# Side-chain edits to a nanobody against ferrous iron transport protein A

Target, from unclassified Candidatus Altiarchaeales: MRQRGSHRRGSGGGSLPLTMVEKGRKVRITSILCGQGLRHRLGDISLYEGAVVEVIRNDATGPVILKVLDSRVVVGRGQANKIMVNPI

Starting nanobody: QVQLVETGGGLVQPGGSLRLSCTASGFTLSNYWDTWYRQAPGKQRELVAVISPGTGSTNYTDSVRGRFTISRDNTKNMVYLQMNSLKPEDTAVYYCNVIPNTSWGQGTQVTVSS

Predicted complex (target, then binder):
């Protein structure tokens, strides 16, 4: 049986859907609430648990635009709602 | 000690309004992402509204957008949730918190019933 280490700041957690984060903020992806196929495709563009991204655009409608390393990545709003993040 | 206390809940008819208050002690709310969550009976606690540190940008879940307003009073170290056009579906215990979450308060009950 594996137990999580207490070295993380794990109690209480808390995260936001990516769609709730205003432009200009950096965030860390904490979980992706989707099936393995979508998770794999998101991972291929550097969107995986633990990744740090910057929100470049997030209007009330339309896709969310992120900066990941030196690249910009466009994420549909439905998918962005499934990407949970902690602000940094 | 860090503490969050929710007040302002009550019984209200559909279409009515309530204003919830969240008082923080032991830390400064404007330094954090402040949040409201709710938990209906038999359901998981869900995020309802957020207000960002510094800029005070706000956001909401789709089910409450346009009806609920989160705000912060930095001089009183308080966060509010103004709830208008209340529906029976809004019945829940409401909790405030920050991100990352700290210890949960007791919450305040909101019941929307005719």
């Amino acid at each position: 049986m594996r137990q999580r280490g207490s070295h993380r700041r794990g109690s209480g957690g808390g995260s936001l859907p990516l769609t709730m984060v205003e432009k200009g903020r950096k965030v860390r992806i904490t979980s992706i609430l989707c099936g393995q196929g979508l998770r794999h495709r998101l991972g291929d563009i550097s969107l995986y648990e633990g990744a740090v991204v910057e929100v470049i655009r997030n209007d009330a409608t339309g896709p969310v635009i992120l900066k990941v390393l030196d690249s910009r990545v466009v994420v549909g709003r439905g998918q962005a709602n499934k990407i949970m993040v902690n602000p940094i | 000690q860090v503490q969050l206390v929710e007040t302002g809940g009550g019984l209200v008819q559909p279409g009515g309004s309530l204003r919830l208050s969240c008082t923080a002690s032991g830390f400064t709310l404007s330094n954090y992402w402040d949040t409201w969550y709710r938990q209906a009976p038999g359901k998981q606690r869900e995020l309802v509204a957020v207000i960002s540190p510094g800029t005070g940008s706000t956001n909401y879940t789709d089910s409450v957008r346009g009806r609920f307003t989160i705000s912060r009073d930095n001089t009183k170290n308080m966060v509010y949730l103004q709830m208008n056009s209340l529906k029976p579906e809004d019945t829940a215990v409401y909790y405030c918190n920050v991100i990352p979450n700290t210890s949960w308060g007791q919450g305040t009950q909101v019941t929307v019933s005719s």

The starting binder covers target loop residues G13, L16, V21 and E22, helical T19 and M20, strand residue R25, and P87 near the C terminus. All three of its binding loops, CDR1 to CDR3, take part. Numbering is sequential along each chain and follows no antibody scheme. Every structure and binding effect described here is computed rather than measured.

## CDR2 and CDR3 contacts

The first candidate combines S57Y in CDR2 with I99V in CDR3. Binder S57 hydrogen-bonds to target E22, and I99 rests against target L16. For this variant, the predicted strength of binding grows, and both edits are kept. Y57 lies against target V21 and E22, while V99 still reaches L16. The broader aromatic contact may outweigh the hydrogen bonds lost at binder positions 53, 55 and 57, but neither edit is tested alone.

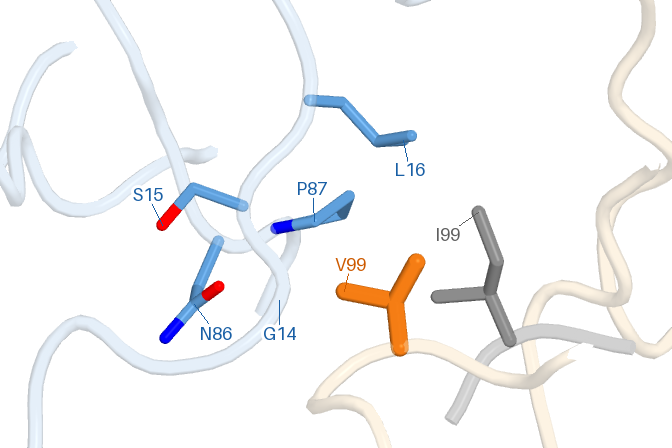
I99V is shown near target L16, N86 and P87, with the old side chain gray, the new one orange and target residues blue. The close-ups each come from a single predicted structure, whose polar contacts are dashed; the text follows the consensus of the predictions, so the two can differ.

S52R and N101Q replace a serine that now grazes target E22 and R25 and an asparagine touching target G14. Bearing both, the binder is predicted to bind less strongly than the best design so far. R52 forms a salt bridge with E22 but approaches the positive R25, and Q101 touches target G13 and G14. Repulsion may contribute, although the edits are not separated.

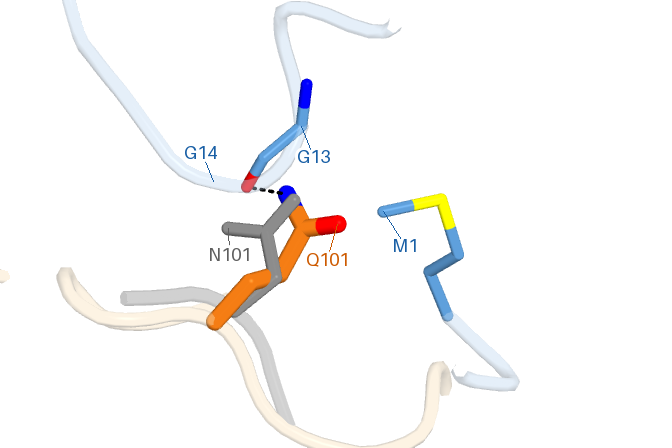
N101Q is shown near target G13 and G14, with the old binder laid onto the new pose.

## CDR1 and the CDR3 loop

F27L shrinks a CDR1 residue that has no stable target contact. The variant is predicted to bind about as well as the best design so far, and is not kept. L27 also stays clear of the target, which may explain the tolerance.

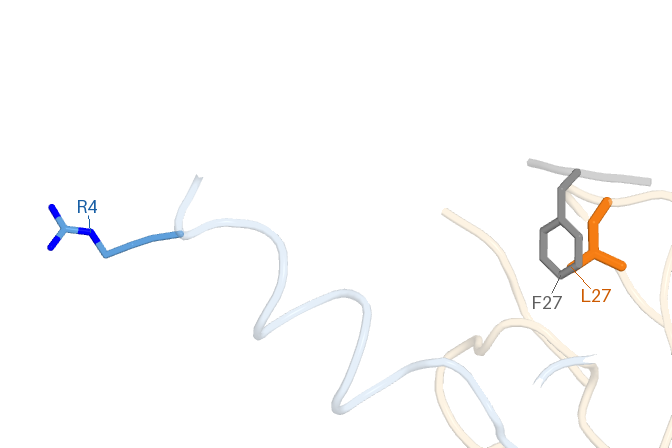
F27L is shown with target R4.

P100F replaces a CDR3 proline that brushes target G13, G14 and N86. Once it is introduced, the modelled interaction weakens. F100 leans on N86, binder Y37 and W104 reach the target's glycine-rich loop, and binder N101 leaves G14. Proline restricts the backbone, and losing that restraint may cost more than these contacts return.

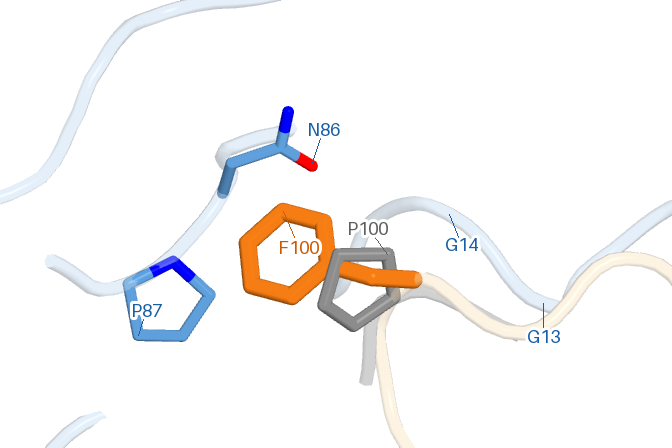
P100F is shown near target G13, G14 and N86, with the old binder superimposed on the new pose.

Y32E puts an acid at a CDR1 position without lasting target contact. With this edit, binding is expected to stay about the same, and Y32 remains. E32 finds no partner either, though binder P53 and T55 regain hydrogen bonds to target R25 and E22, respectively.

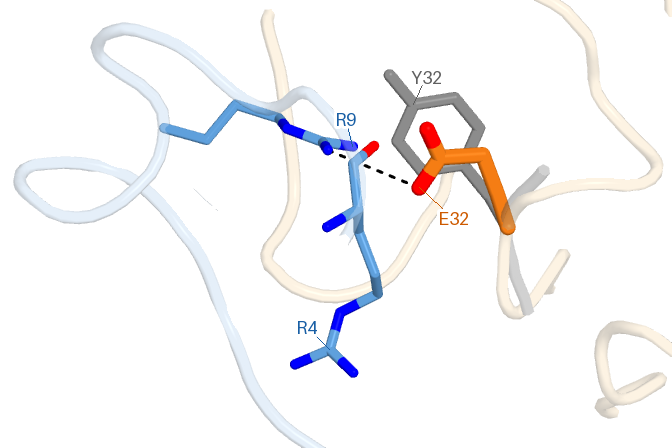
Y32E is shown with target R4 and R9.

Y32F and P100A together remove the hydroxyl of that tyrosine and the proline ring beside target G13, G14 and N86. For this variant, computed binding strength shrinks. The binder shifts, and A100 makes a backbone hydrogen bond with target G14. Binder V99 gains target N86, while N101 loses G14. Either edit could be responsible.

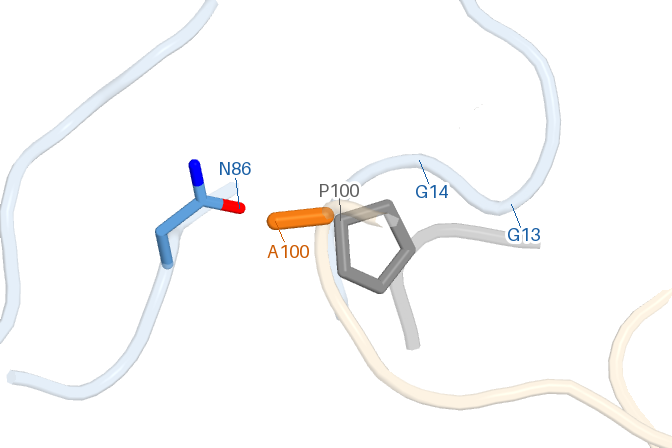
P100A, from the paired edits, is shown with target G13, G14 and N86.

P100A alone changes the same lightly touching proline. Bearing it, the binder is expected to bind less strongly. A100 skims the same three target residues, while binder V99 gains G14 and N86 and binder N101 loses G14. The alanine is thus enough to cause a loss, plausibly by loosening CDR3.

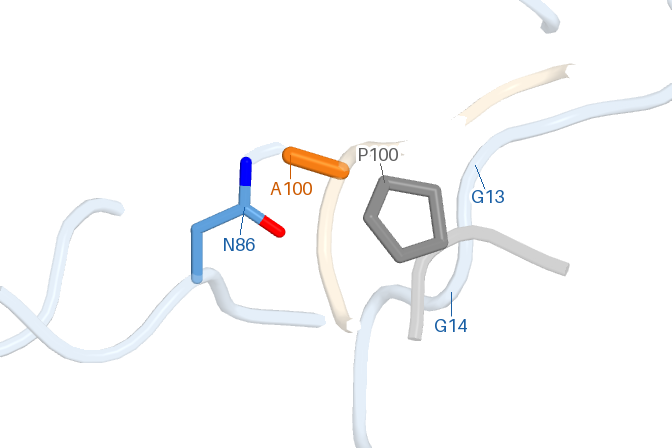
P100A is shown with target G13, G14 and N86.

F27Y adds a hydroxyl to the CDR1 phenylalanine that lies off the interface. The variant is predicted to bind more avidly than the best design so far, and is carried forward. Y27 makes no stable target contact, although binder W104 gains target G13 and N101 loses target G14. The contacts do not explain the gain.

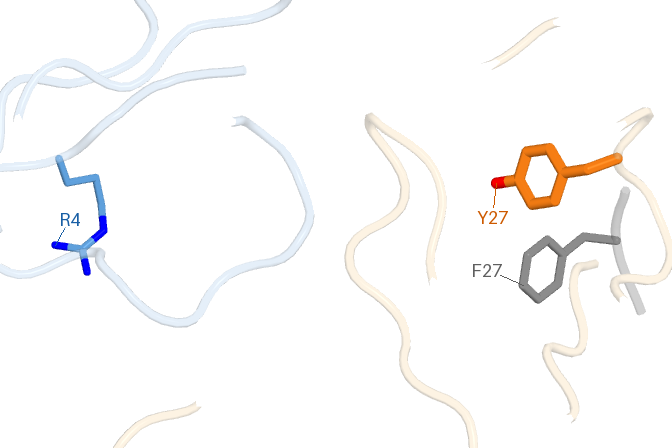
F27Y is shown with target R4.

P100Y replaces the proline, which now skims only target G13 and G14. Once it is introduced, the predicted interaction weakens. Y100 touches target N86 and hydrogen-bonds to the P87 backbone, and binder S52 bonds to target E22. Again, added contacts seem not to repay the loss of proline.

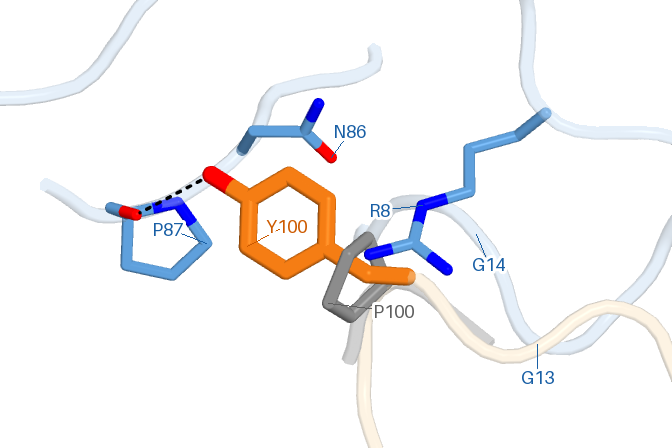
P100Y is shown with target G13, G14, N86 and P87.

V99P alters the neighboring valine, which rests on target L16. If it is introduced, binding is expected to weaken. P99 meets target G14, S15, L16 and P87, but binder W33 loses L16 and Y57 loses target V21. A second consecutive proline may bend CDR3 at the expense of nonpolar packing elsewhere.

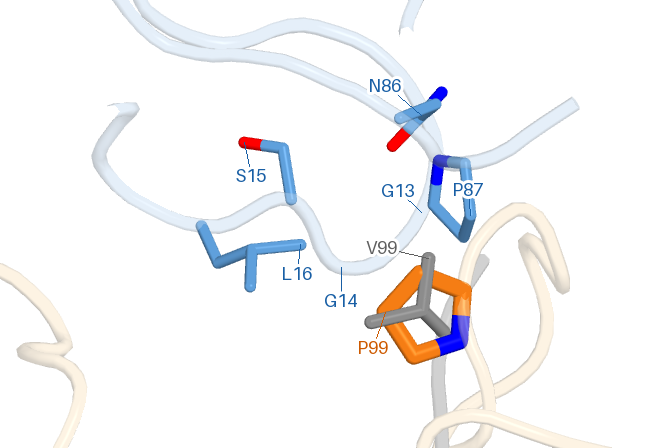
V99P is shown with target G14, S15, L16 and P87.

## Around target L16 and M20

V50I lengthens a CDR2 side chain that sits against target M20. For this variant, predicted binding strength falls. I50 reaches both L16 and M20, and binder N59 bonds to the M20 backbone, but W33 loses target V21. The extra carbon may crowd a closely fitted patch.

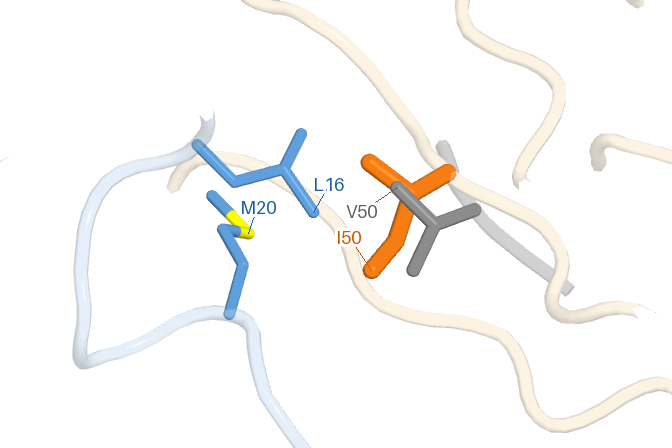
V50I is shown with target L16 and M20.

T35I and N59E come together. Binder T35 grazes target L16, while N59 touches target M20 and hydrogen-bonds to the T19 backbone. Bearing both edits, the binder is predicted to bind far less strongly. The complex cannot be modelled reliably, so the new contacts and each edit's share of the loss are unknown.

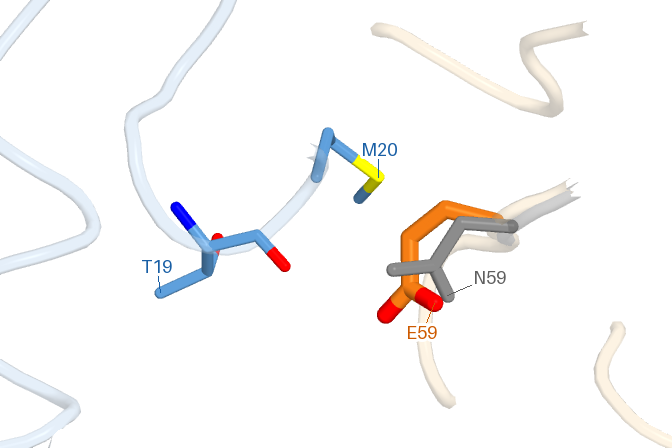
N59E is shown near target T19 and M20, with the variant laid onto the earlier design's pose.

W33F and N59R change that same asparagine and the CDR1 tryptophan covering target L16, V21, R25 and P87. The variant is predicted to bind less avidly than the best design so far. F33 retains all but V21. R59 keeps target M20, trades the T19 bond for one to the target N58 backbone, and nears target R77. The smaller ring, charge repulsion or both may be responsible.

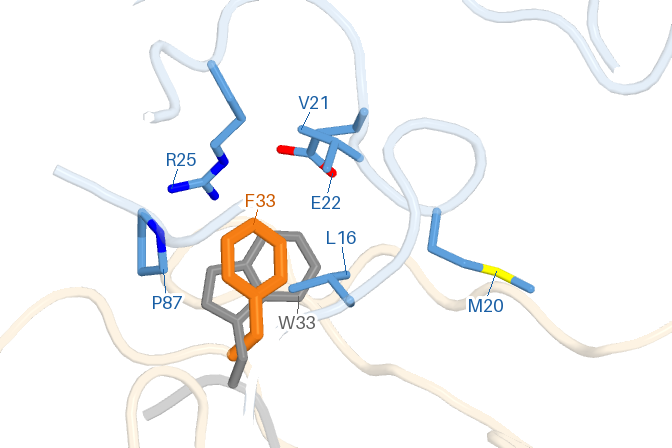
W33F is shown with target L16, V21, R25 and P87.

V99G removes the CDR3 side chain resting on target L16. Once it is introduced, the computed interaction weakens. G99 only brushes target G13 and G14, and binder W33 trades target R25 for V27 and V85. Glycine probably sacrifices packing and makes the loop more flexible.

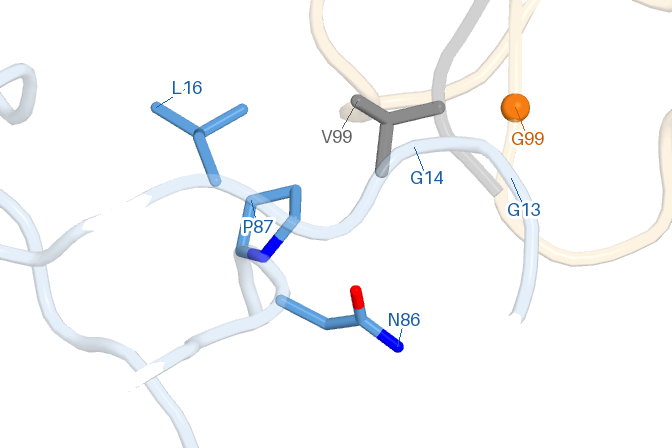
V99G is shown with target G13, G14 and L16.

S52F places an aromatic ring where serine lightly meets target E22 and R25. With this edit, binding is predicted to improve greatly, and F52 is kept. It lies against target L16, V21, E22 and R25, while binder W33 leaves V21 and R25 for target V27, V85 and N86. The ring probably buries nonpolar surface that serine cannot reach, without the charge conflict of arginine.

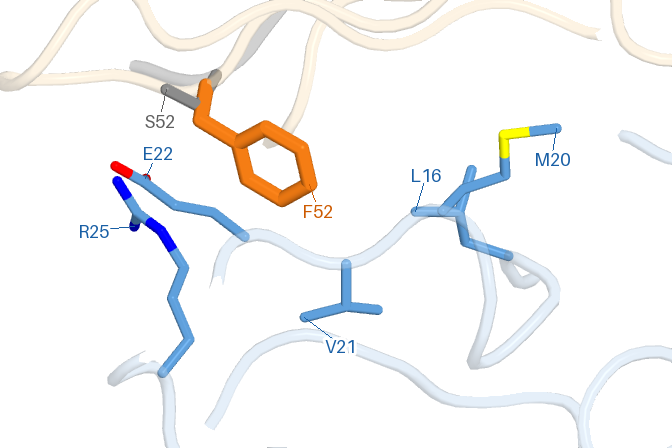
S52F is shown with target L16, V21, E22 and R25.

## The target's termini and the E22–R25 pair

T102I changes a CDR3 threonine at the fringe of target G5 and G14. For this variant, predicted binding strength persists, and the edit is not kept. I102 merely grazes G14, so it probably buries little surface. Binder W33 gains target V21 and F52 gains target M20, to no evident benefit.

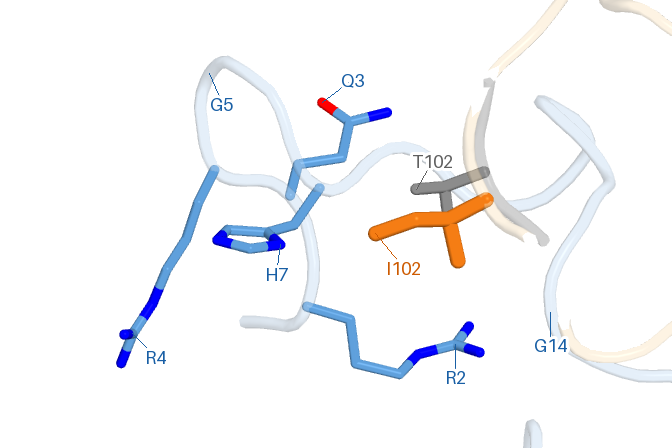
T102I is shown with target R4, G5 and G14.

P100I replaces the proline, now seated against target N86 and P87. Bearing it, the binder is modelled to bind less strongly. I100 keeps only P87, binder V99 loses N86, and Y37 loses a hydrogen bond to the target G13 backbone. As with the other replacements, loop shape is a likely cause.

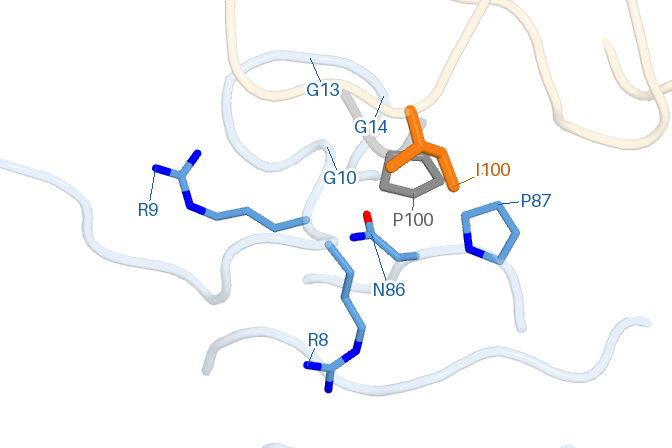
P100I is shown with target G13, G14, N86 and P87.

W33H changes the tryptophan spanning target L16, V27, V85, N86 and P87. The variant is expected to bind far less avidly than the best design so far. H33 keeps L16 and P87 and bonds to the target G14 backbone, but the binder shifts, and its P53, T55 and N59 lose hydrogen bonds. The smaller, more polar ring apparently cannot anchor this patch.

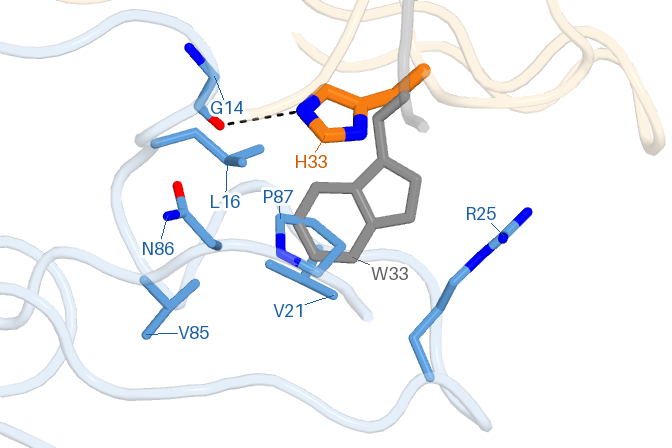
W33H is shown with target G14, L16, V85, N86 and P87.

T55D replaces a CDR2 threonine that hydrogen-bonds to both target E22 and R25. Once it is introduced, the predicted interaction weakens. D55 forms a salt bridge with R25 but sits near the negative E22, and binder Y37 loses its bond to target G13. A neutral hydroxyl probably suits this pair because it can both donate and accept hydrogen bonds.

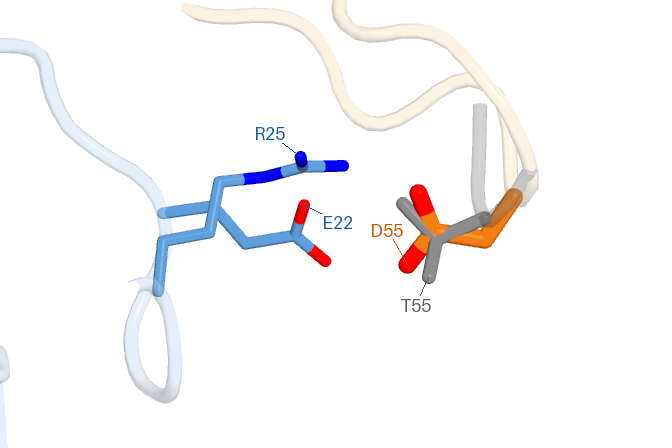
T55D is shown with target E22 and R25.

## The whole interface

The best design overall carries F27Y, S52F, S57Y and I99V. It is predicted to bind far better than the start, with a confidently modelled interface.

Final nanobody: QVQLVETGGGLVQPGGSLRLSCTASGYTLSNYWDTWYRQAPGKQRELVAVIFPGTGYTNYTDSVRGRFTISRDNTKNMVYLQMNSLKPEDTAVYYCNVVPNTSWGQGTQVTVSS

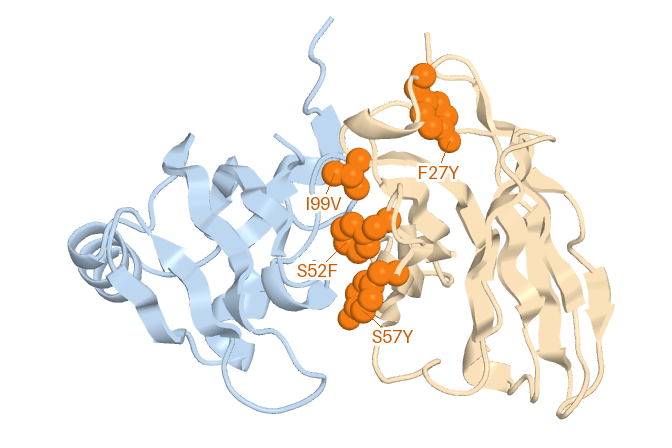
The final complex is shown with the target pale blue, the binder pale orange and side chains that differ from the start as orange spheres.

The predictions favor large aromatic side chains around target L16: binder W33 facing V27 and V85 to P87, and binder F52 facing V21, E22 and R25. Binder L47 and V50 complete this nonpolar patch, with valine preferred to isoleucine at 50. Around it, the favored design uses uncharged polar residues, with T55 bridging target E22 and R25, Y57 against E22, and N59 bonding to target backbone. In CDR3, V99 fares better than glycine or proline, and P100 better than every replacement tried. Framework Y37 and W104 meet the target's glycine-rich loop, and tyrosine is favored at binder position 27 for reasons that remain unclear.

The predictions argue against shrinking binder W33, replacing P100, or placing a charge beside target E22 and R25, where attracting one risks repelling the other. Charges at binder positions 52 and 59 appear only in paired edits, so the evidence against them is less direct.